# Point mutations in a minibinder against an Agrilactobacillus GAF domain protein

The target was a GAF domain-containing protein from Agrilactobacillus, and the binder was a helical minibinder of 92 residues.

Target sequence: MVDPVQENNYESLVEEIYQMSHYDFVGIALQNSDALGQIKWRYVRGNTSQRYQRIVLRNGLGIAGLVLRTGQPFYDNDLNRKPQDFMYTPITVVEKLTSAAAIPLLSADHQQVTGVLLAGYRHGENVSHETISNLRYYLRRA

Starting binder sequence: MTIKEYFEIMKDLVDQIRYDAENDEGALFNTVVIFGQVLKQFLEDHAPDDKEHIETWEALDKRADDVTDGNFESHIDDLIELYEAIKKTYGN

Folding the sequences together gives this model.
Amino acid sequence: MVDPVQENNYESLVEEIYQMSHYDFVGIALQNSDALGQIKWRYVRGNTSQRYQRIVLRNGLGIAGLVLRTGQPFYDNDLNRKPQDFMYTPITVVEKLTSAAAIPLLSADHQQVTGVLLAGYRHGENVSHETISNLRYYLRRA
Amino acid sequence: MTIKEYFEIMKDLVDQIRYDAENDEGALFNTVVIFGQVLKQFLEDHAPDDKEHIETWEALDKRADDVTDGNFESHIDDLIELYEAIKKTYGN
């Protein structure tokens, strides 16, 4: 469960990553604190529309869904081109990303995955394990 | 991926859209986004010279930024109509 102070930190975190790095898109999806528990994109930068607001993340769909299901980071350099191999993450379709990396956000007691931090590119730039390390660096400082 | 495999996926997505519209409106948007992407990929892979269907898809993709709750069902209907036209042309 994410409290209001932690959400303020996440808003600032997305802003910092976007301003200090060269990603075309940065976003944090969080579990809704109400009884429904839906996971939605809450803080985004570099978005090209407001369509992200309508997305509900589901476990196991795309790299963000894999992060939510497994608690492990993932990245993909060939987004939205493999419908039979990998379920799309709707944010990468909506924002037309060609590559992205994502890491889990954990509850305060580190027992549960409560969200996802994702960053990506639109024009063929690659992500790697170094991208994962960069996102983790910012997350630790927050 | 083959034409047959694409149509199996597209049919499953249409069925999922209908299910989500009645049972899980929170998921409906996601399923519609995925369906649009699969239509695009089919056209790129198997009908790259079909200017009419590609232009229709591009127009729907551009309009998607302006879709609201009030016209979302019409947008879905237009995507399904494009699918049916593609199916008529390239299906069994």
């Amino acid at each position: 469960m994410v409290d209001p102070v932690q959400e303020n930190n996440y808003e600032s975190l997305v802003e910092e990553i976007y301003q200090m790095s060269h990603y075309d898109f940065v976003g944090i999806a969080l579990q809704n604190s109400d009884a429904l528990g839906q996971i939605k994109w809450r803080y985004v930068r570099g978005n090209t529309s407001q369509r992200y607001q309508r997305i509900v993340l589901r476990n196991g769909l795309g790299i963000a869904g894999l992060v939510l299901r497994t608690g492990q980071p993932f990245y993909d350099n060939d987004l939205n081109r493999k419908p039979q191999d990998f379920m799309y993450t709707p944010i990468t379709v909506v924002e037309k990303l060609t590559s992205a990396a994502a890491i889990p956000l954990l509850s305060a007691d580190h027992q549960q995955v409560t969200g996802v931090l994702l960053a990506g590119y639109r024009h063929g730039e690659n992500v790697s394990h170094e991208t994962i390390s960069n996102l983790r660096y910012y997350l630790r400082r927050a | 991926m083959t034409i047959k495999e694409y149509f199996e996926i597209m049919k499953d997505l249409v069925d999922q859209i209908r299910y989500d519209a009645e049972n899980d409106e929170g998921a409906l948007f996601n399923t519609v986004v995925i369906f649009g992407q699969v239509l695009k990929q089919f056209l790129e892979d198997h009908a790259p010279d079909d200017k009419e269907h590609i232009e229709t898809w591009e127009a729907l993709d551009k309009r998607a930024d302006d879709v609201t709750d009030g016209n979302f069902e019409s947008h879905i209907d237009d995507l399904i109509e494009l699918y049916e036209a593609i199916k008529k042309t390239y299906g069994n």

The site on the target combined a largely nonpolar surface, including I55, P83, F86, M87, P90, V93 and V94, with the basic residues R51, R54, R58, R81 and K96. The starting binder engaged it mainly through helix 2, with further contacts from helices 1 and 3 and from loops.

All structures and binding outcomes here came from a structure prediction model, and none was measured experimentally. Each mutant carried one mutation and was compared with the template, meaning the best design up to that point.

## F29V

F29V was predicted to weaken binding severely. In binder helix 2, F29 had rested against target R51, R54, I55 and V94, whereas the valine mutant could not be placed on the target with confidence. A short, branched side chain probably could not cover the surface that the ring had spanned.

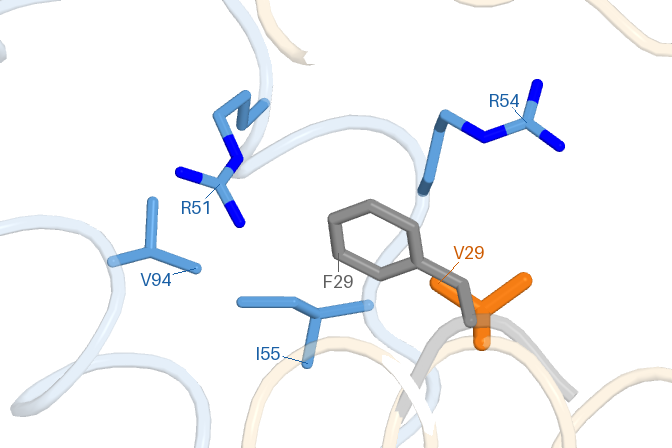
F29V beside target R51, R54, I55 and V94, with the old side chain in gray, the new one in orange and target residues in blue. These views use one predicted model apiece and draw its polar contacts as dashes; the discussion ignores those that don't recur across predictions.

## F29Y

F29Y came out ahead in the prediction. Tyrosine kept the packing against target R54 and I55, gave up that against V94 and formed a hydrogen bond to R51, which binder A64 now also touched. An aromatic ring with a polar tip appeared to suit a surface made of both arginines and aliphatic residues. This mutant became the template.

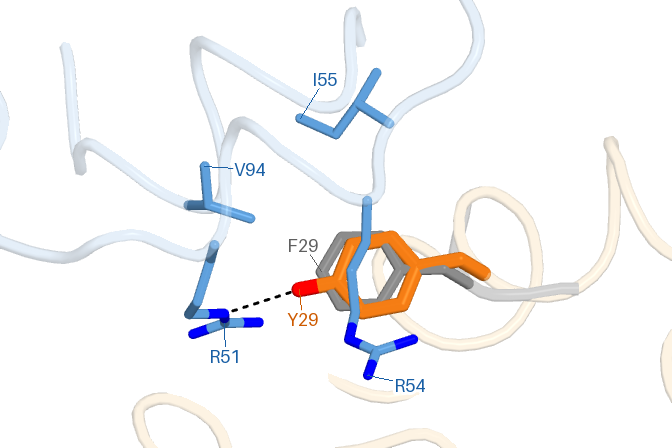
F29Y with target R51, R54, I55 and V94.

## D65N

D65N left predicted binding essentially unchanged. In the template, D65 of binder helix 3 lay against target S49, and the similarly sized asparagine did the same. The negative charge seemed dispensable here, but the mutation offered no advantage and was not kept.

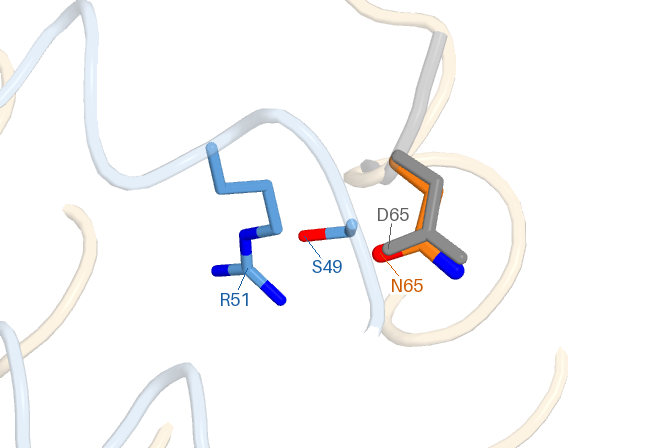
D65N with target S49 and R51.

## D61N

D61N was far inferior by the score. D61, also in binder helix 3, had formed salt bridges with target R51 and K96, and asparagine retained only a hydrogen bond to R51. Because the mutation removes charge while nearly preserving shape, the result suggested that this basic pair needed an anionic partner.

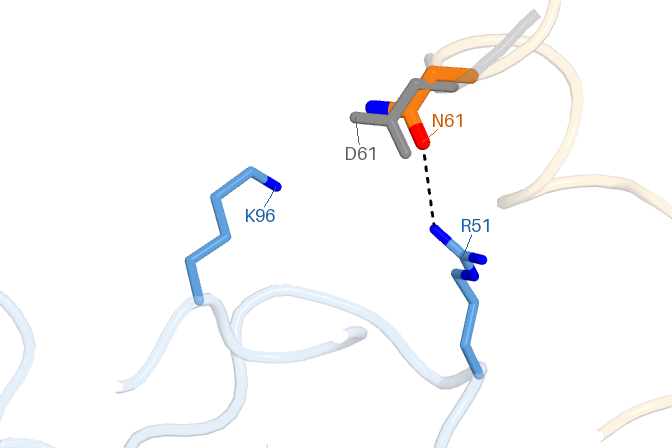
D61N with target R51 and K96.

## Q41N

Q41N was predicted to strengthen binding. Like glutamine, the asparagine in binder helix 2 hydrogen-bonded to target Y88 and to the backbone of target N80. It no longer touched target P83, which gained a contact with binder I9. The shorter amide may have let helix 1 settle closer without sacrificing the polar contacts. The mutation joined F29Y in the template.

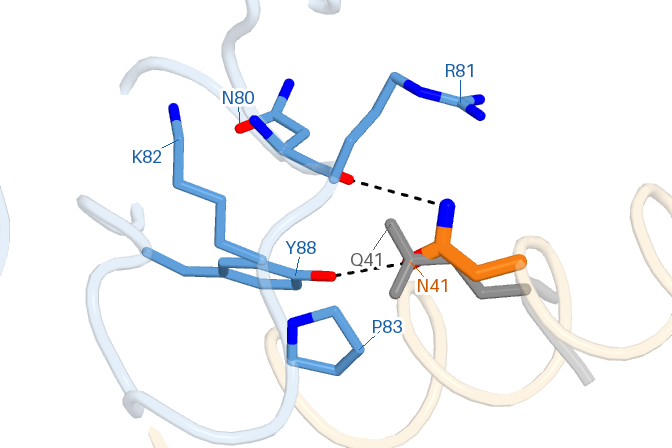
Q41N with target N80, R81, K82, P83 and Y88.

## D50N

D50N made no appreciable difference to the prediction. Neither aspartate nor asparagine at this binder loop position had a consistent contact with the target, so the charge probably contributed little to the interface. The template kept D50.

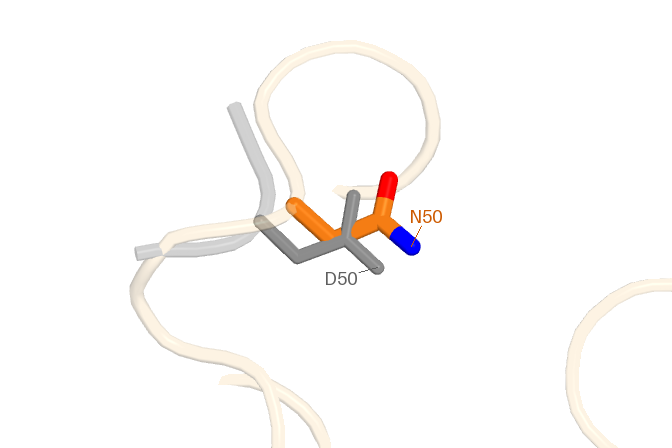
D50N, with no target residue near enough to be drawn.

## A64T

A64T was predicted to diminish binding sharply. Alanine in binder helix 3 had packed against target R51, and threonine added a hydrogen bond to that contact. The backbone of binder V67 also bonded to target R54, but binder V33 lost target P90 and binder D65 lost target S49. The branched side chain may have disturbed a close fit, at a cost that the new hydrogen bonds did not repay.

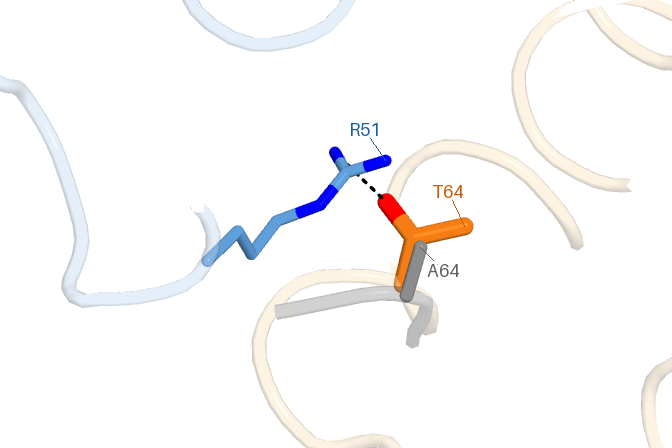
A64T with target R51.

## F72A

F72A came out behind in the prediction. Position 72, in binder helix 4, only grazed target R54 with either side chain, and hydrogen bonds even appeared from binder N41 to target R81 and from the binder V67 backbone to target R54. The contacts did not explain the decline, although the ring may have supported the binder's own fold.

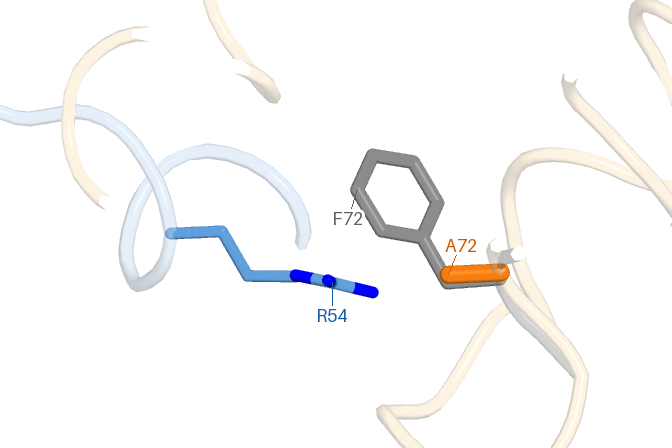
F72A with target R54.

## I34Y

I34Y fell far behind in the prediction. I34, in binder helix 2, had packed against target Y88. Tyrosine instead lay against target P83 and F86 and hydrogen-bonded to the backbone of P83 and Q84, while binder D65 gained a salt bridge with target R51. However, binder Q37 and N41 both lost target Y88, and Q37 lost its bond to the target N80 backbone. The ring was probably too bulky for helix 2 to keep its seat.

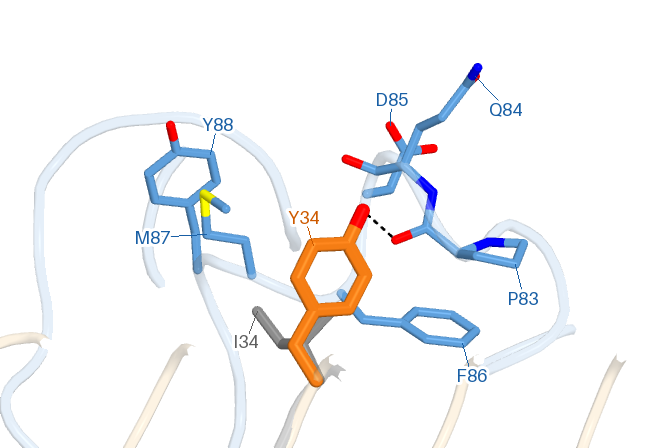
I34Y with target P83, Q84, D85, F86, M87 and Y88.

## I34A

I34A was predicted to boost binding. Alanine exchanged the contact with target Y88 for packing against F86 and M87. Binder N30 and T31 also reached target M87, with N30 hydrogen-bonding to its backbone. Binder I9 lost target Q84, and binder Q37 lost target Y88 and its bond to the N80 backbone. Removing bulk apparently made room for target M87 against helix 2. The mutation was added to the template, alongside F29Y and Q41N.

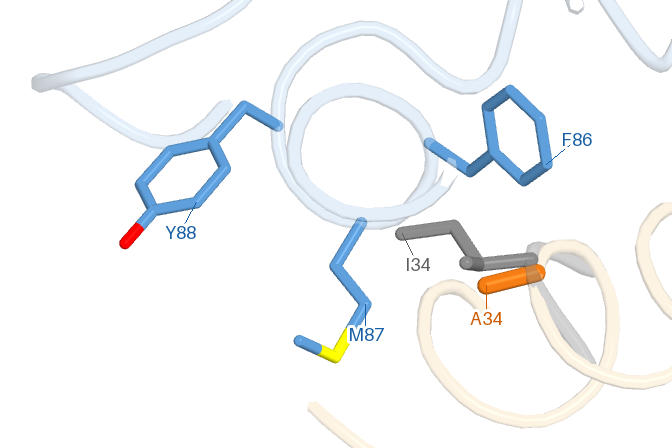
I34A with target F86, M87 and Y88.

## Y6R

Y6R was inferior by the score. Tyrosine in binder helix 1 had made only marginal contact with target R81, and arginine placed a second positive charge near it. Binder Q37 regained its bond to the target N80 backbone, but binder N30 lost target M87. Charge repulsion was a plausible cause.

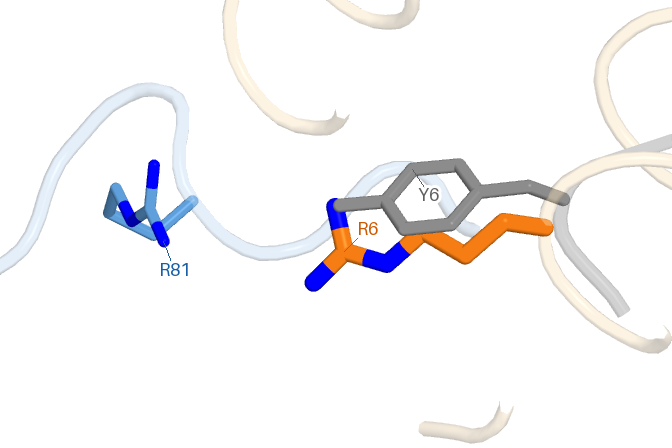
Y6R with target R81.

## N30M

N30M was predicted to weaken binding substantially. N30, in binder helix 2, had hydrogen-bonded to the backbone of target V56 and M87 and packed against M87 and P90. Methionine merely packed against V56 and P90. The amide seemed to bridge separate stretches of target backbone in a way that a nonpolar side chain could not.

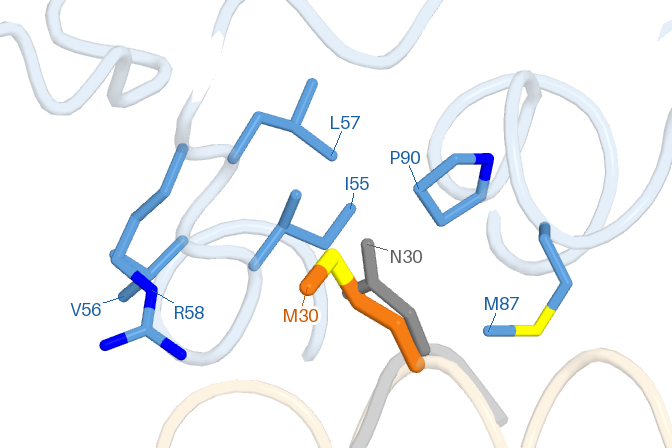
N30M with target I55, V56, L57, R58, M87 and P90.

## A34W

By the score, A34W was greatly inferior. Alanine had touched both target F86 and M87, whereas tryptophan touched only F86, and binder N30 and T31 lost M87 as well. Together with the tyrosine and alanine results, this indicated that position 34 had little room to spare.

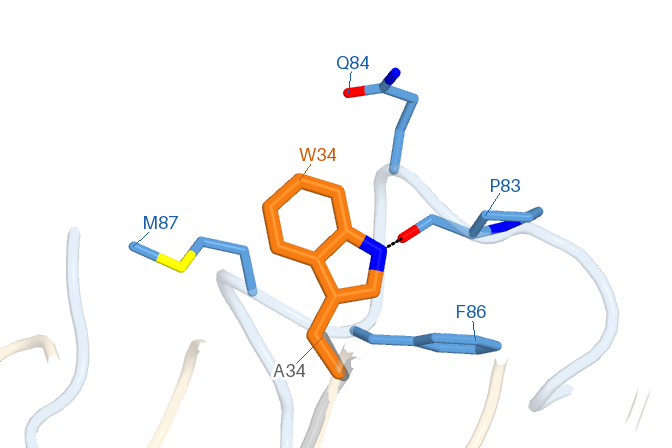
A34W with target P83, Q84, F86 and M87.

## D65K

D65K was predicted to diminish binding. Lysine preserved the packing against target S49, but neighboring binder A64 lost target R51. Since neutral asparagine had been tolerated, the penalty probably came from placing a longer, positive side chain near that arginine, rather than from losing the acid.

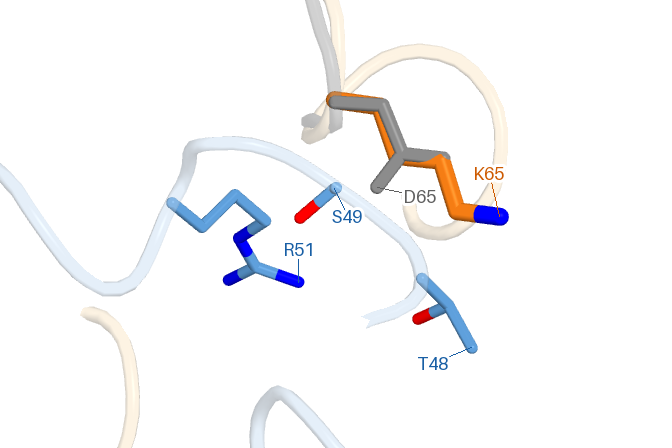
D65K with target T48, S49 and R51.

## Q37V

Q37V came out far behind in the prediction. Glutamine in binder helix 2 had packed against target N80, F86 and V93, and valine no longer reached N80. The binder D61 backbone gained a hydrogen bond to target R51, but binder Y29 lost its own bond to R51, binder N30 lost target M87, and binder K40 approached the like charge of target K96. The short, branched residue seemed to unsettle contacts along the helix.

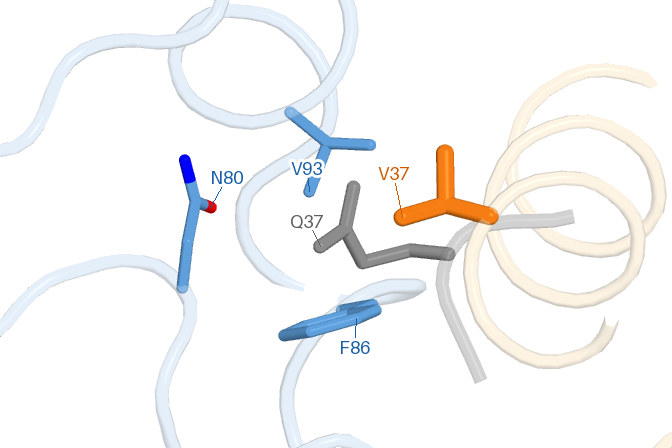
Q37V with target N80, F86 and V93.

## Y29N

Predicted binding was greatly weakened by Y29N. Tyrosine had hydrogen-bonded to target R51 and packed against R54 and I55, but asparagine, like valine, yielded no reliable binding arrangement. A small polar group apparently could not replace the ring.

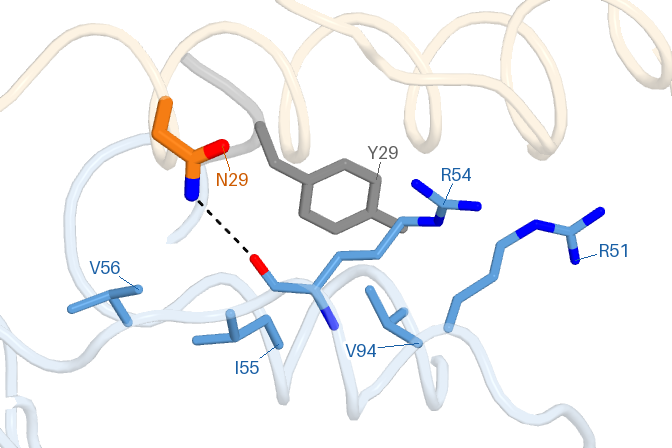
Y29N with target R51, R54, I55, V56 and V94.

## D45N

D45N was predicted to diminish binding markedly. D45, in binder helix 2, had formed a salt bridge with target R81, whereas asparagine made no lasting contact. Binder N41 gained packing against target F86, but binder I9 lost target P83 and binder N30 lost target M87. The charge pair probably held this end of the helix in place.

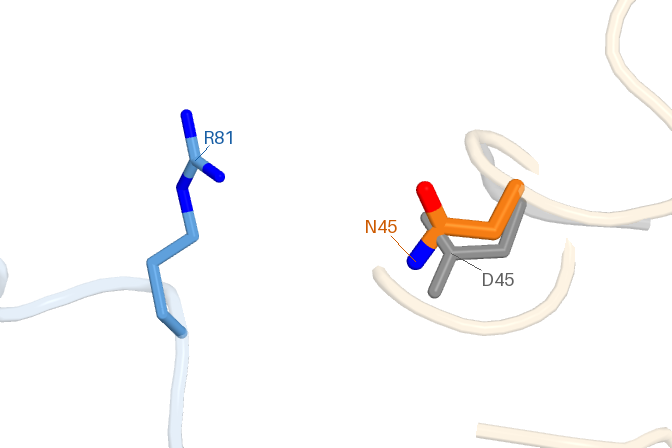
D45N with target R81.

## G26K

G26K was far inferior by the score. Glycine in binder helix 2 had just brushed target V56. With lysine, the binder shifted on the target, the new side chain found no stable partner, and binder A34 lost target M87. Either its bulk or its positive charge near a basic surface could have been responsible.

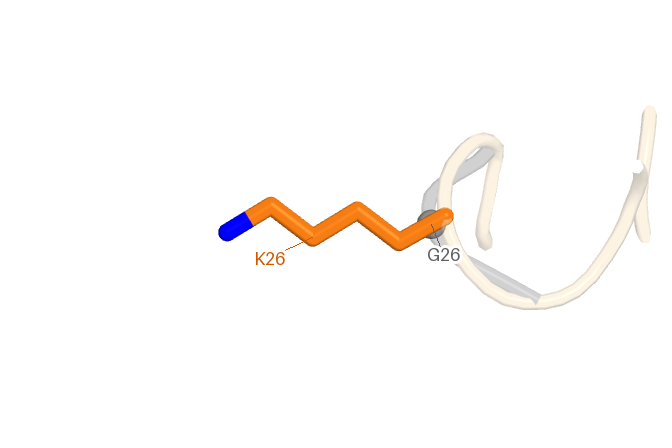
G26K, with the old binder superimposed on the new pose and no target residue near enough to be drawn.

## Y29Q

Y29Q finished far behind in the prediction. Glutamine replaced the tyrosine's contacts with target R51, R54 and I55 by a hydrogen bond to the R54 backbone, and the binder moved. Binder I9, G26 and V33 picked up target F86, R58 and R54, respectively, while binder M1 and I9 lost target P83 and binder N30 lost its bond to target M87. Every non-aromatic residue tried at position 29 thus lost or altered the binding arrangement, suggesting that the ring anchored it.

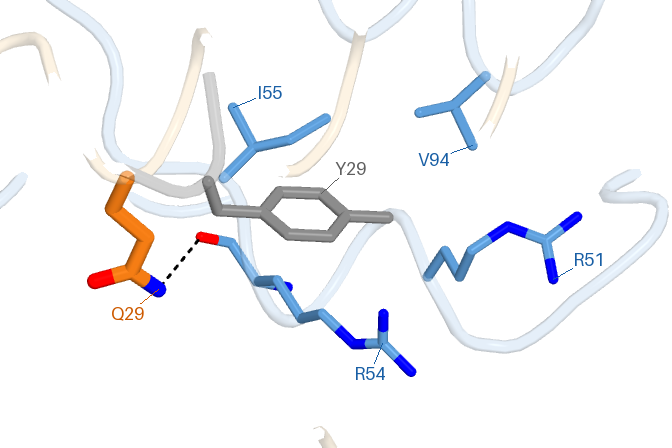
Y29Q with target R51, R54, I55 and V94.

## The design combining F29Y, I34A and Q41N

The best design carried F29Y, I34A and Q41N. It was far superior to the starting binder by the score, and its interface was modelled with confidence.

Final binder sequence: MTIKEYFEIMKDLVDQIRYDAENDEGALYNTVVAFGQVLKNFLEDHAPDDKEHIETWEALDKRADDVTDGNFESHIDDLIELYEAIKKTYGN

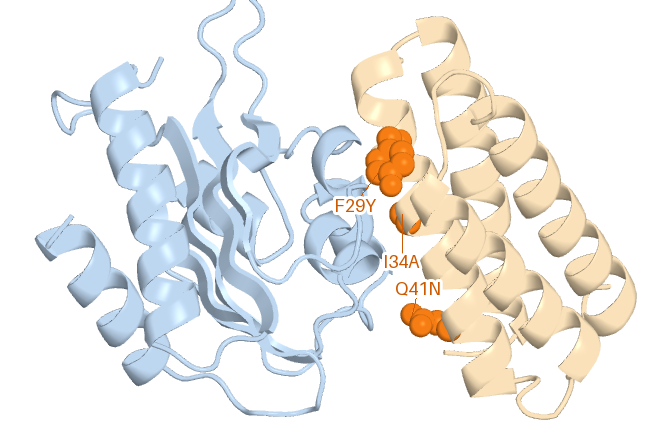
The whole final complex, with the target in pale blue, the binder in pale orange and the side chains that differ from the start as orange spheres.

## What the predictions favored against this target

Binder helix 2 carried most of the modelled interface. The predictions favored an aromatic residue at position 29, preferably tyrosine, against target R51, R54 and I55, and a small residue at position 34 against target F86 and M87. They also favored amides along this helix: N30 for the target V56 and M87 backbone, Q37 against target N80, F86 and V93, and N41 for the target N80 backbone and R81.

Around this center, the predictions favored acids paired with the target's basic residues, namely binder D61 with R51 and K96 and binder D45 with R81. Binder E44 and D69 also formed salt bridges but were not varied, and the acids at binder positions 50 and 65 could be neutralized with little predicted effect.

The changes to avoid were non-aromatic residues at binder position 29, large rings at 34, nonpolar replacements at 30 and 37, loss of the charge at 45 or 61, and positive side chains at 6, 26 or 65. Alanine was preferred to threonine at 64, and phenylalanine to alanine at 72. New hydrogen bonds alone did not ensure stronger predicted binding, and several inferior mutants shared a loss of contact with target M87.